Nanobody variants against a NIPSNAP family protein

The target is a NIPSNAP family protein from Verrucomicrobiota.

Target sequence: MIYHCIRYTIDPHKLGDFEAYARRWMEGGIIRRCGGKPLGYFLPKKGLGGADNIALALIGFENLTAYEAYREKLMSDLEARENLAHAEKSRCILVEDRSWFSHLGEEGK

Starting nanobody, numbered sequentially rather than by an antibody scheme: QLQLVESGGGLVQAGGSMRLSCAASRNLNNFFLGWHRQAPGKQRELVAKILIVTTRYADSVKGRFTISRDNTKNTVYLQMNSLKVEDTAVYYCAADSYDTVKEYWGQGTQVTVSS

Co-folded model of the target and the binder:
Amino acid sequence: MIYHCIRYTIDPHKLGDFEAYARRWMEGGIIRRCGGKPLGYFLPKKGLGGADNIALALIGFENLTAYEAYREKLMSDLEARENLAHAEKSRCILVEDRSWFSHLGEEGK
Amino acid sequence: QLQLVESGGGLVQAGGSMRLSCAASRNLNNFFLGWHRQAPGKQRELVAKILIVTTRYADSVKGRFTISRDNTKNTVYLQMNSLKVEDTAVYYCAADSYDTVKEYWGQGTQVTVSS
């Protein structure tokens, strides 16, 4: 199991547009029907110190072949394409940094 | 923001070989890359695609065409062997950014296969 991590730098004036983007991924089942295993989107919390415009998404895949299949399904999924177009049109995402992780869980897993 | 320029097309006899090149204006690491073609009066069709670890081909070109890339030159290639008259088309280089909706296309290069 490998995890795709997306670190988003969000335009601070457009946090609402990003939240709508993230919510559509998580609430519509798009990621799961395309073959991803989402841990979730992690949104910025204002007023707790640190950066107020950073988000993370973590999505699990069995391997890179599973991720490739996921991307092809995503690009042909109407709701996914609409959500991607929303983010592009709003310009809410300034930077996306993408990384791959293995998971080191608590005891036994 | 990504420009793609194809080259290497022209006239070739059936049974011959040809290599198409697609030069990109920047690094291609975050893109799925492909070649499409459009014959006169027909719709554009996928010919070959490079994903991250997988390469795919249309059934009509399997065993004859090979897609590859050179990361140091930001270039993608299509090696076409055992060409048939049916391969006559305008060939387009394509790049799909998997972090946005944007698809990028070249201007196309003509390949004509004569019998």
């Amino acid at each position: 199991m490998i995890y795709h991590c997306i670190r988003y730098t969000i335009d601070p004036h457009k946090l609402g547009d990003f939240e709508a983007y993230a919510r559509r991924w998580m609430e519509g089942g798009i990621i799961r029907r395309c073959g991803g295993k989402p841990l979730g989107y992690f949104l910025p919390k204002k007023g707790l110190g640190g950066a107020d415009n950073i988000a993370l998404a973590l999505i699990g895949f069995e391997n890179l072949t599973a991720y490739e299949a996921y991307r092809e399904k995503l690009m042909s999924d109407l709701e996914a394409r609409e959500n991607l177009a929303h983010a592009e049109k709003s310009r809410c995402i300034l930077v996306e940094d993408r990384s791959w992780f293995s998971h080191l869980g608590e005891e036994g897993k | 923001q990504l420009q793609l320029v194809e080259s290497g097309g022209g006239l070739v006899q059936a049974g011959g070989s040809m290599r198409l090149s697609c030069a990109a204006s920047r690094n291609l690491n975050n893109f799925f890359l492909g070649w499409h073609r459009q014959a006169p009066g027909k719709q554009r069709e996928l010919v070959a695609k490079i994903l991250i670890v997988t390469t795919r081909y249309a059934d009509s070109v399997k065993g004859r065409f090979t897609i590859s890339r050179d990361n140091t030159k930001n270039t993608v290639y299509l090696q076409m062997n055992s060409l048939k008259v049916e391969d006559t088309a305008v060939y387009y280089c394509a790049a799909d950014s998997y972090d946005t909706v944007k698809e990028y296309w070249g201007q196309g290069t003509q390949v004509t296969v004569s019998s």

All structures and effects described here are predictions from models, and none has been tested by experiment.

1. The first variant makes the replacement F32->L in the binder's CDR1. The starting design cannot be placed reliably on the target, so F32 has no assignable contacts. The replacement is predicted to be damaging. Placement remains uncertain with the smaller, nonaromatic leucine, leaving no structural explanation, and the starting sequence remains the working design.

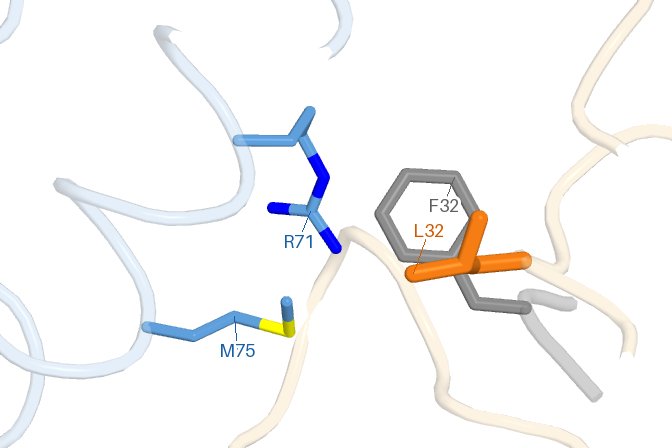
Binder replacement F32->L with target R71 and M75, showing the old side chain in gray, the new one in orange and target residues in blue. Each close-up shows one of several predicted models, with close polar atoms joined by dashes; the description keeps to bonds found in a majority of the models.

2. F32->I puts a beta-branched aliphatic side chain at the same CDR1 position, where the partners of phenylalanine are still undefined. This variant is predicted to bind worse than the working design. It also lacks a dependable binding geometry. Both aliphatic replacements suggest that the size or aromatic character of the ring matters, and F32 stays.

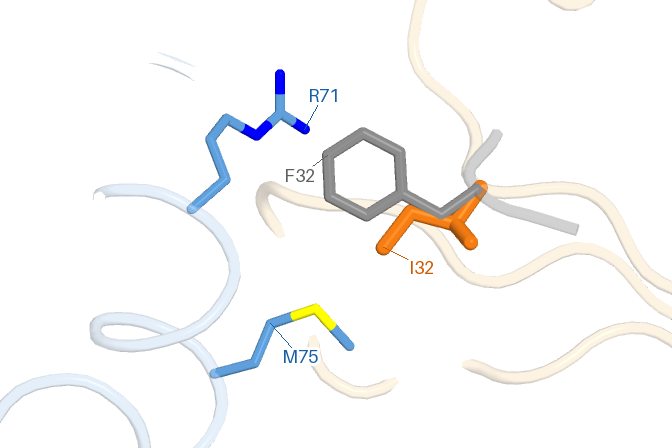
Binder replacement F32->I, shown with target R71 and M75.

3. I52->R exchanges a hydrophobic CDR2 residue, whose contacts cannot yet be assigned, for a long, positively charged one. The replacement is expected to reduce affinity. Arginine gives no trustworthy model of the complex either, so the cause cannot be traced to any contact. I52 is retained.

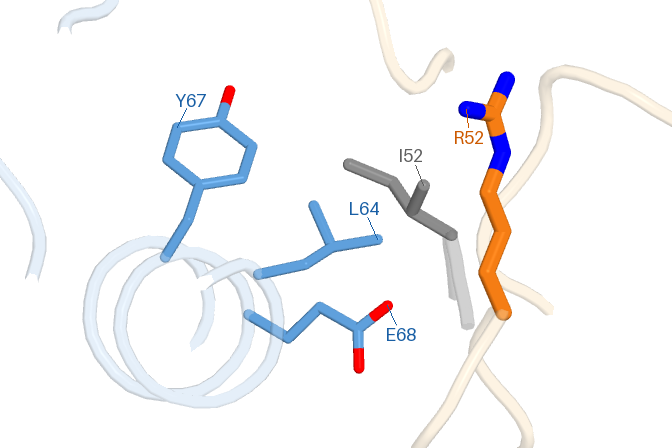
Binder replacement I52->R, with target L64, Y67 and E68.

4. V101->L lengthens a CDR3 side chain by one carbon; the valine has no reliably modelled partners. The predicted gain is large. The nanobody now takes a well-defined position, with L101 nestled among target L74, M75, A80, R81 and L84 and making a backbone hydrogen bond to R81. Leucine probably reaches further than valine into this mostly nonpolar helical patch, to which the aliphatic stem of arginine can contribute. This variant becomes the working design.

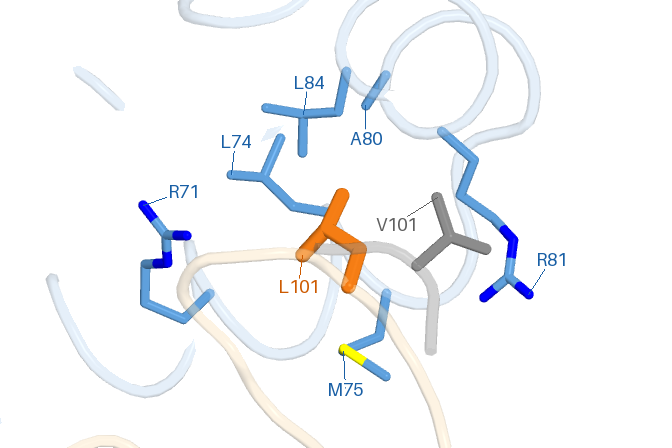
V101->L, with the earlier binder superposed on the variant's model, beside target R71, L74, M75, A80, R81 and L84.

5. I52->L moves the branch point of a CDR2 residue that lies against target Y67 and E68 and makes a backbone hydrogen bond to E68. The modelled interaction gets weaker. Leucine keeps these contacts, but others shift: binder L51 gains contact with target E72 and binder Y98 with target Y67, while binder V53 and T54 lose their packing against target T65 and E68, respectively. The shape of isoleucine may seat the adjoining loop better, and I52 stays.

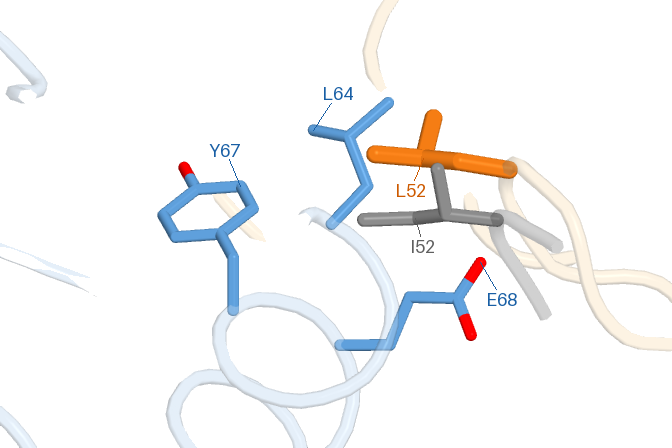
Binder replacement I52->L beside target L64, Y67 and E68.

6. L101->Q introduces a polar amide where the binder's leucine touches target L74, M75, A80, R81 and L84. The result is a predicted loss. Glutamine hydrogen-bonds to R81 and to the backbone of L74 and still rests against M75, R81 and L84, while binder Y98 picks up target M75. Packing against L74 and A80 disappears, however. The hydrogen bonds probably fail to repay the cost of stripping water from an amide in a greasy site. L101 is kept.

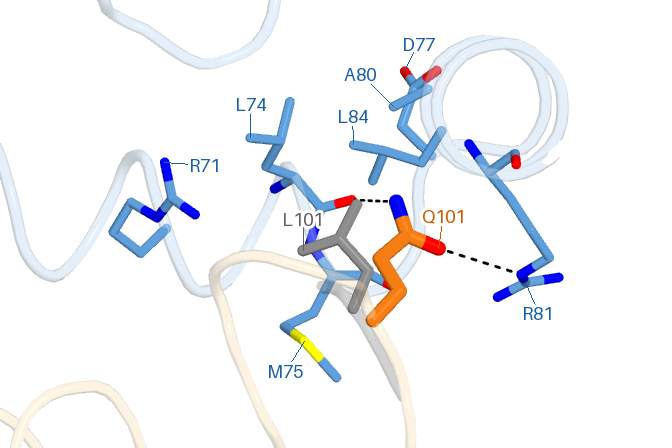
Binder replacement L101->Q among target R71, L74, M75, D77, A80, R81 and L84.

7. D99->W places a large aromatic residue in CDR3, where aspartate forms a salt bridge with target R98. The replacement is predicted to be advantageous. Tryptophan gives up the charge pair and lies against the same arginine. A broad ring can associate favorably with arginine, and here that may be worth more than a salt bridge competing with water. W99 joins L101 in the working design.

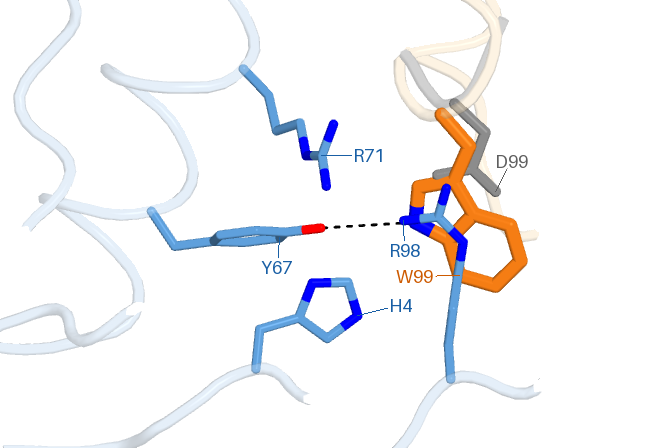
Binder replacement D99->W, with target H4, Y67, R71 and R98.

8. T54->D alters a CDR2 threonine that is hydrogen-bonded to target E68 through both backbone and side chain. The variant is predicted to bind much worse. The nanobody no longer has a reliable position on the target. A likely cause is that aspartate removes a hydroxyl donor and brings a negative charge close to the E68 carboxylate. The working design keeps T54.

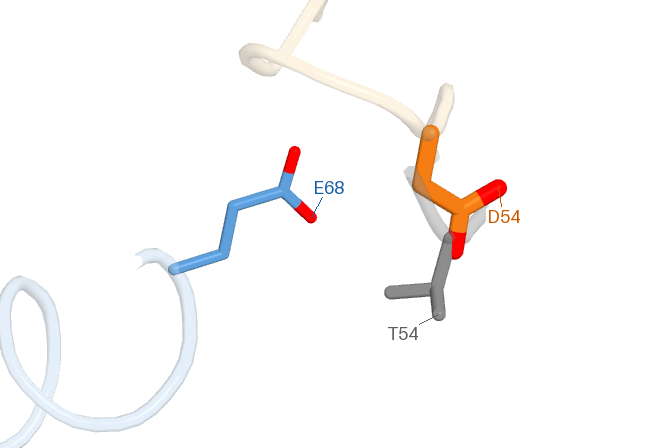
Binder replacement T54->D, shown with target E68.

9. W99->N replaces the CDR3 ring resting on target R98 with a small, neutral amide. The modelled interaction gets much weaker. Asparagine still touches R98 and adds a backbone hydrogen bond to target R71, but over in CDR2, binder V53 loses contact with target T65. Reduced contact area and a shift in seating may both contribute in this sequence, although the contacts do not fully explain so large an effect. W99 stays.

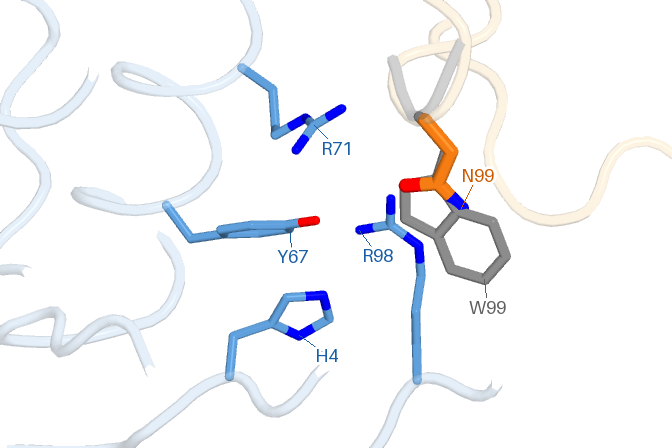
Binder replacement W99->N beside target H4, Y67, R71 and R98.

10. S97->D adds a negative charge at a CDR3 position that only grazes target M75. The replacement is expected to enhance affinity. Aspartate is just as peripheral, but binder F32 now packs against M75. The benefit therefore seems indirect, perhaps arising from loop conformation or longer-range attraction to the target's arginines; the residue's own contacts do not account for it. D97 is carried forward with W99 and L101.

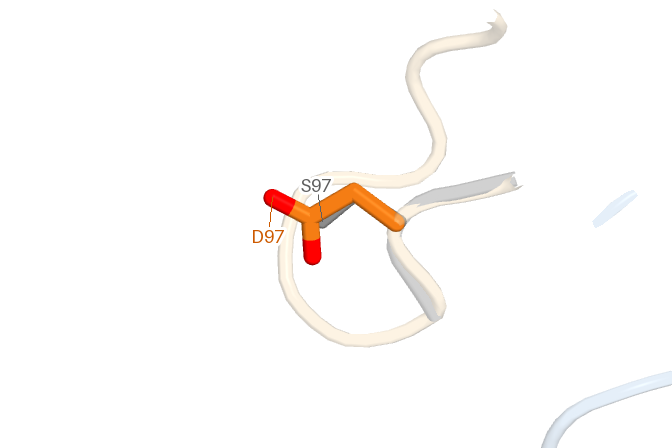
Binder replacement S97->D, with no target residue near enough to be drawn.

11. I52->M puts a longer, unbranched side chain in place of the CDR2 isoleucine that contacts target Y67 and E68. It is predicted to be damaging. Methionine preserves those contacts and the backbone hydrogen bond to E68, and also reaches target L64. Meanwhile, binder F32 trades target M75 for E68. As with leucine, contacts elsewhere rearrange, suggesting that the more rigid, beta-branched isoleucine matters for how the whole binder sits. I52 is retained.

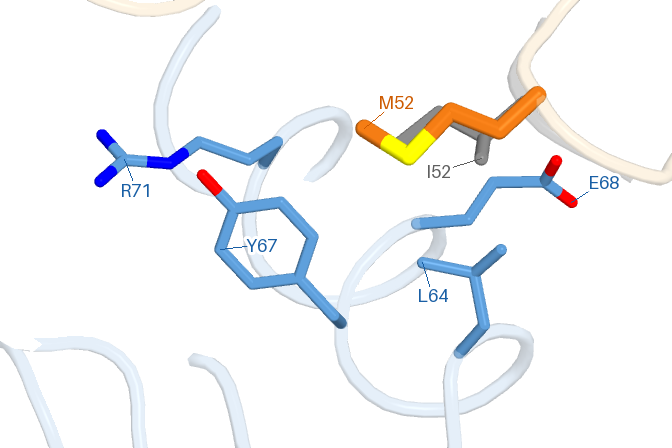
Binder replacement I52->M, with target L64, Y67, E68 and R71.

12. W99->Y substitutes a smaller aromatic residue for the binder tryptophan lying against target R98. The replacement is predicted to be tolerated, with essentially no change. Tyrosine maintains the R98 contact and also meets target R71. Either ring appears to suit these arginine surroundings, and the added contact brings no clear benefit. The working design keeps W99.

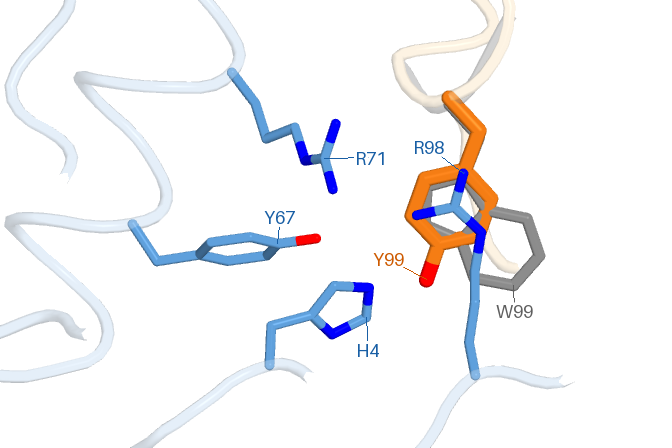
Binder replacement W99->Y, shown with target H4, Y67, R71 and R98.

13. L51->D puts a carboxylate in CDR2 where leucine lies across target E68 and E72. The predicted loss is large, and the complex can no longer be modelled with confidence. Leucine can cover the nonpolar stems of these glutamates, whereas aspartate offers little such surface and is probably repelled by their charges. L51 stays.

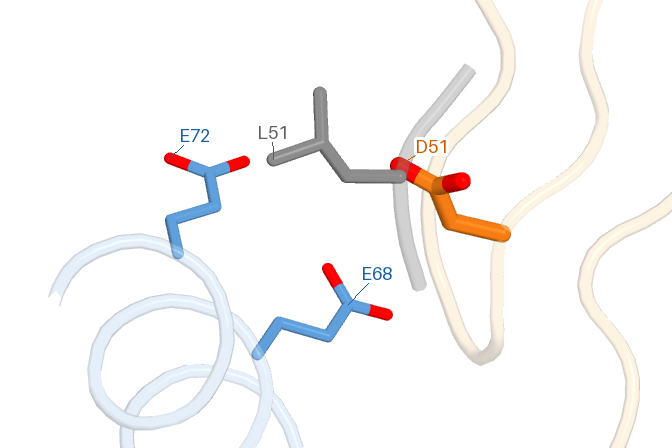
Binder replacement L51->D beside target E68 and E72.

14. W99->N is made again, now in a working design that contains D97; the tryptophan still rests on target R98. This time the modelled interaction is about unchanged. Asparagine keeps the R98 contact, and binder V53 does not lose target T65 as it did in variant 9. The two backgrounds differ only at position 97, so D97 may make the large ring dispensable, though variability in the predictions could also contribute. W99 is kept.

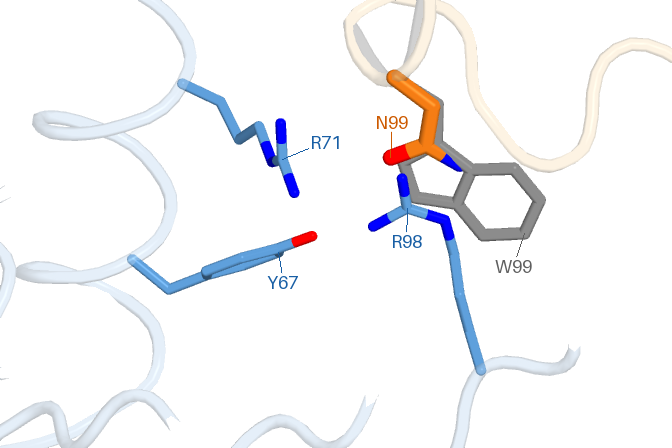
Binder replacement W99->N, with target Y67, R71 and R98.

15. T54->Q gives a longer, neutral side chain to the CDR2 position that hydrogen-bonds to target E68. The variant is predicted to bind about as well as the working design. Glutamine reproduces the backbone and side-chain hydrogen bonds and also packs against E68. Its amide can presumably stand in for the threonine hydroxyl as a donor, which aspartate cannot. With no clear advantage to the exchange, T54 remains.

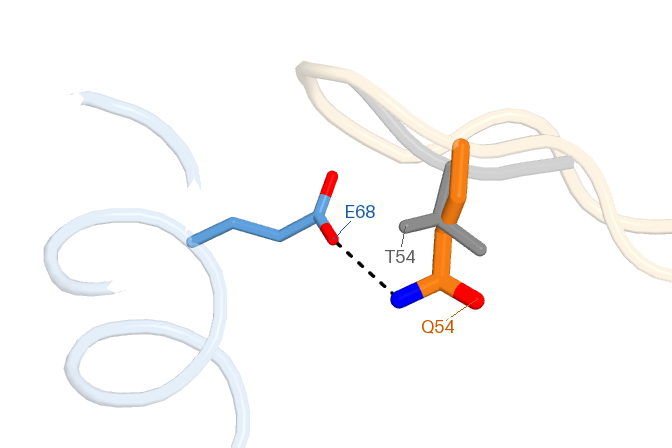
Binder replacement T54->Q beside target E68.

16. T54->Y replaces the same threonine, the hydrogen-bonding partner of target E68, with a phenol ring. This is expected to reduce affinity sharply. No dependable binding geometry remains. Tyrosine also has a hydroxyl, but carries it at the end of a bulky, rigid ring that probably cannot bend toward E68 as glutamine can. T54 is retained.

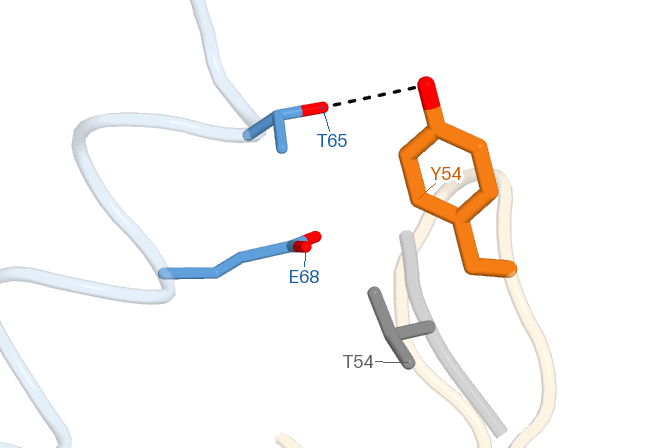
Binder replacement T54->Y, with target T65 and E68.

17. L51->T brings a short, polar but uncharged residue to the CDR2 site that spans target E68 and E72. The replacement is predicted to be severely damaging. The nanobody's placement again becomes uncertain. Since threonine adds no charge, repulsion alone cannot explain the sensitivity of this position; loss of leucine's reach and nonpolar surface fits both the aspartate and threonine results. L51 stays.

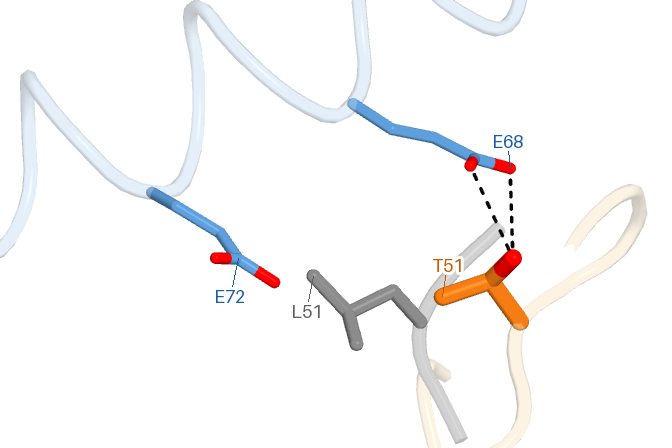
Binder replacement L51->T, shown with target E68 and E72.

18. T100->S removes a methyl group from a CDR3 residue that makes only glancing contact with target L84. There is no appreciable predicted gain or loss. Serine brushes L84 just as lightly, so the methyl group seems to contribute little to the interface. The working design keeps T100.

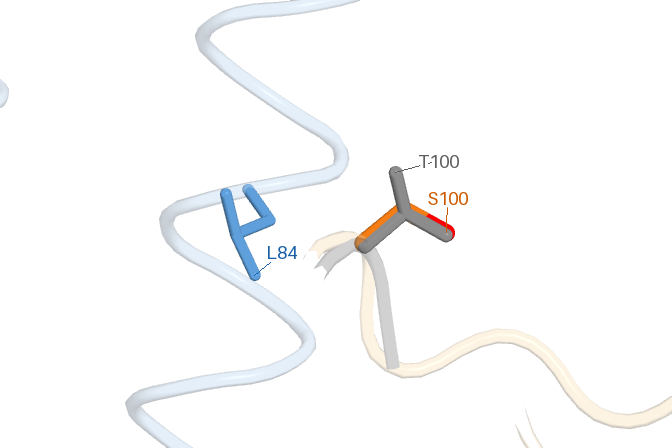
Binder replacement T100->S beside target L84.

The best design overall is variant 10, which carries S97->D/D99->W/V101->L. It is predicted to bind far better than the starting nanobody, and its interface is modelled with confidence.

Final sequence: QLQLVESGGGLVQAGGSMRLSCAASRNLNNFFLGWHRQAPGKQRELVAKILIVTTRYADSVKGRFTISRDNTKNTVYLQMNSLKVEDTAVYYCAADDYWTLKEYWGQGTQVTVSS

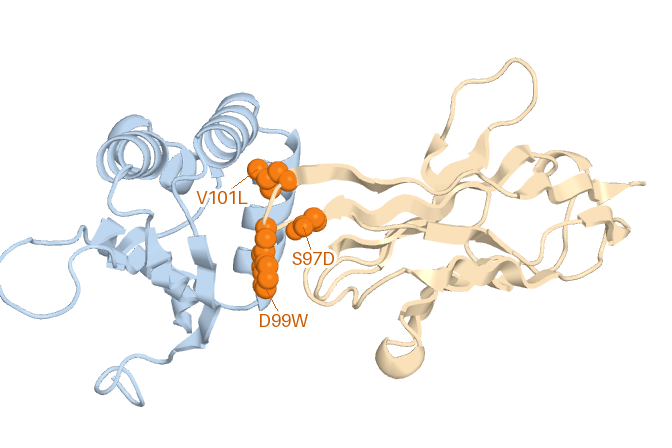
The whole final complex, with the target in pale blue, the binder in pale orange and the side chains that differ from the start as orange spheres.

Against this target, the predictions favor a binder that covers the helical surface from L64 to E88 and reaches R98 on a strand. The clearest preference is for leucine at binder position 101, set into the patch formed by target L74, M75, A80, R81 and L84. Valine appears too short there and glutamine too polar. Next to it, binder K102 and E103 form modelled salt bridges with target E88 and R81, respectively.

Around target E68 and E72, the models favor a closely fitted CDR2: nonpolar leucine at 51, isoleucine rather than leucine, methionine or arginine at 52, and a small or flexible neutral hydrogen-bond donor, threonine or glutamine, at 54. In CDR1, F32 lies against target R71, E72 and M75, and is preferred to leucine or isoleucine, at least in the starting sequence. Binder K49 and R56 pair with target E72, V53 covers target L64 and T65, D96 meets target M75, and Y98 rests on target Y67 and R71, although no variant probes these binder residues.

The models allow more freedom in the middle of CDR3. Aspartate is favored over serine at 97, and tryptophan over aspartate at 99. With D97 present, tyrosine or asparagine serves about equally at 99, as does serine at 100. The predictions argue most strongly against aspartate or threonine at 51, aspartate or tyrosine at 54, valine at 101, and asparagine at 99 while position 97 is still serine.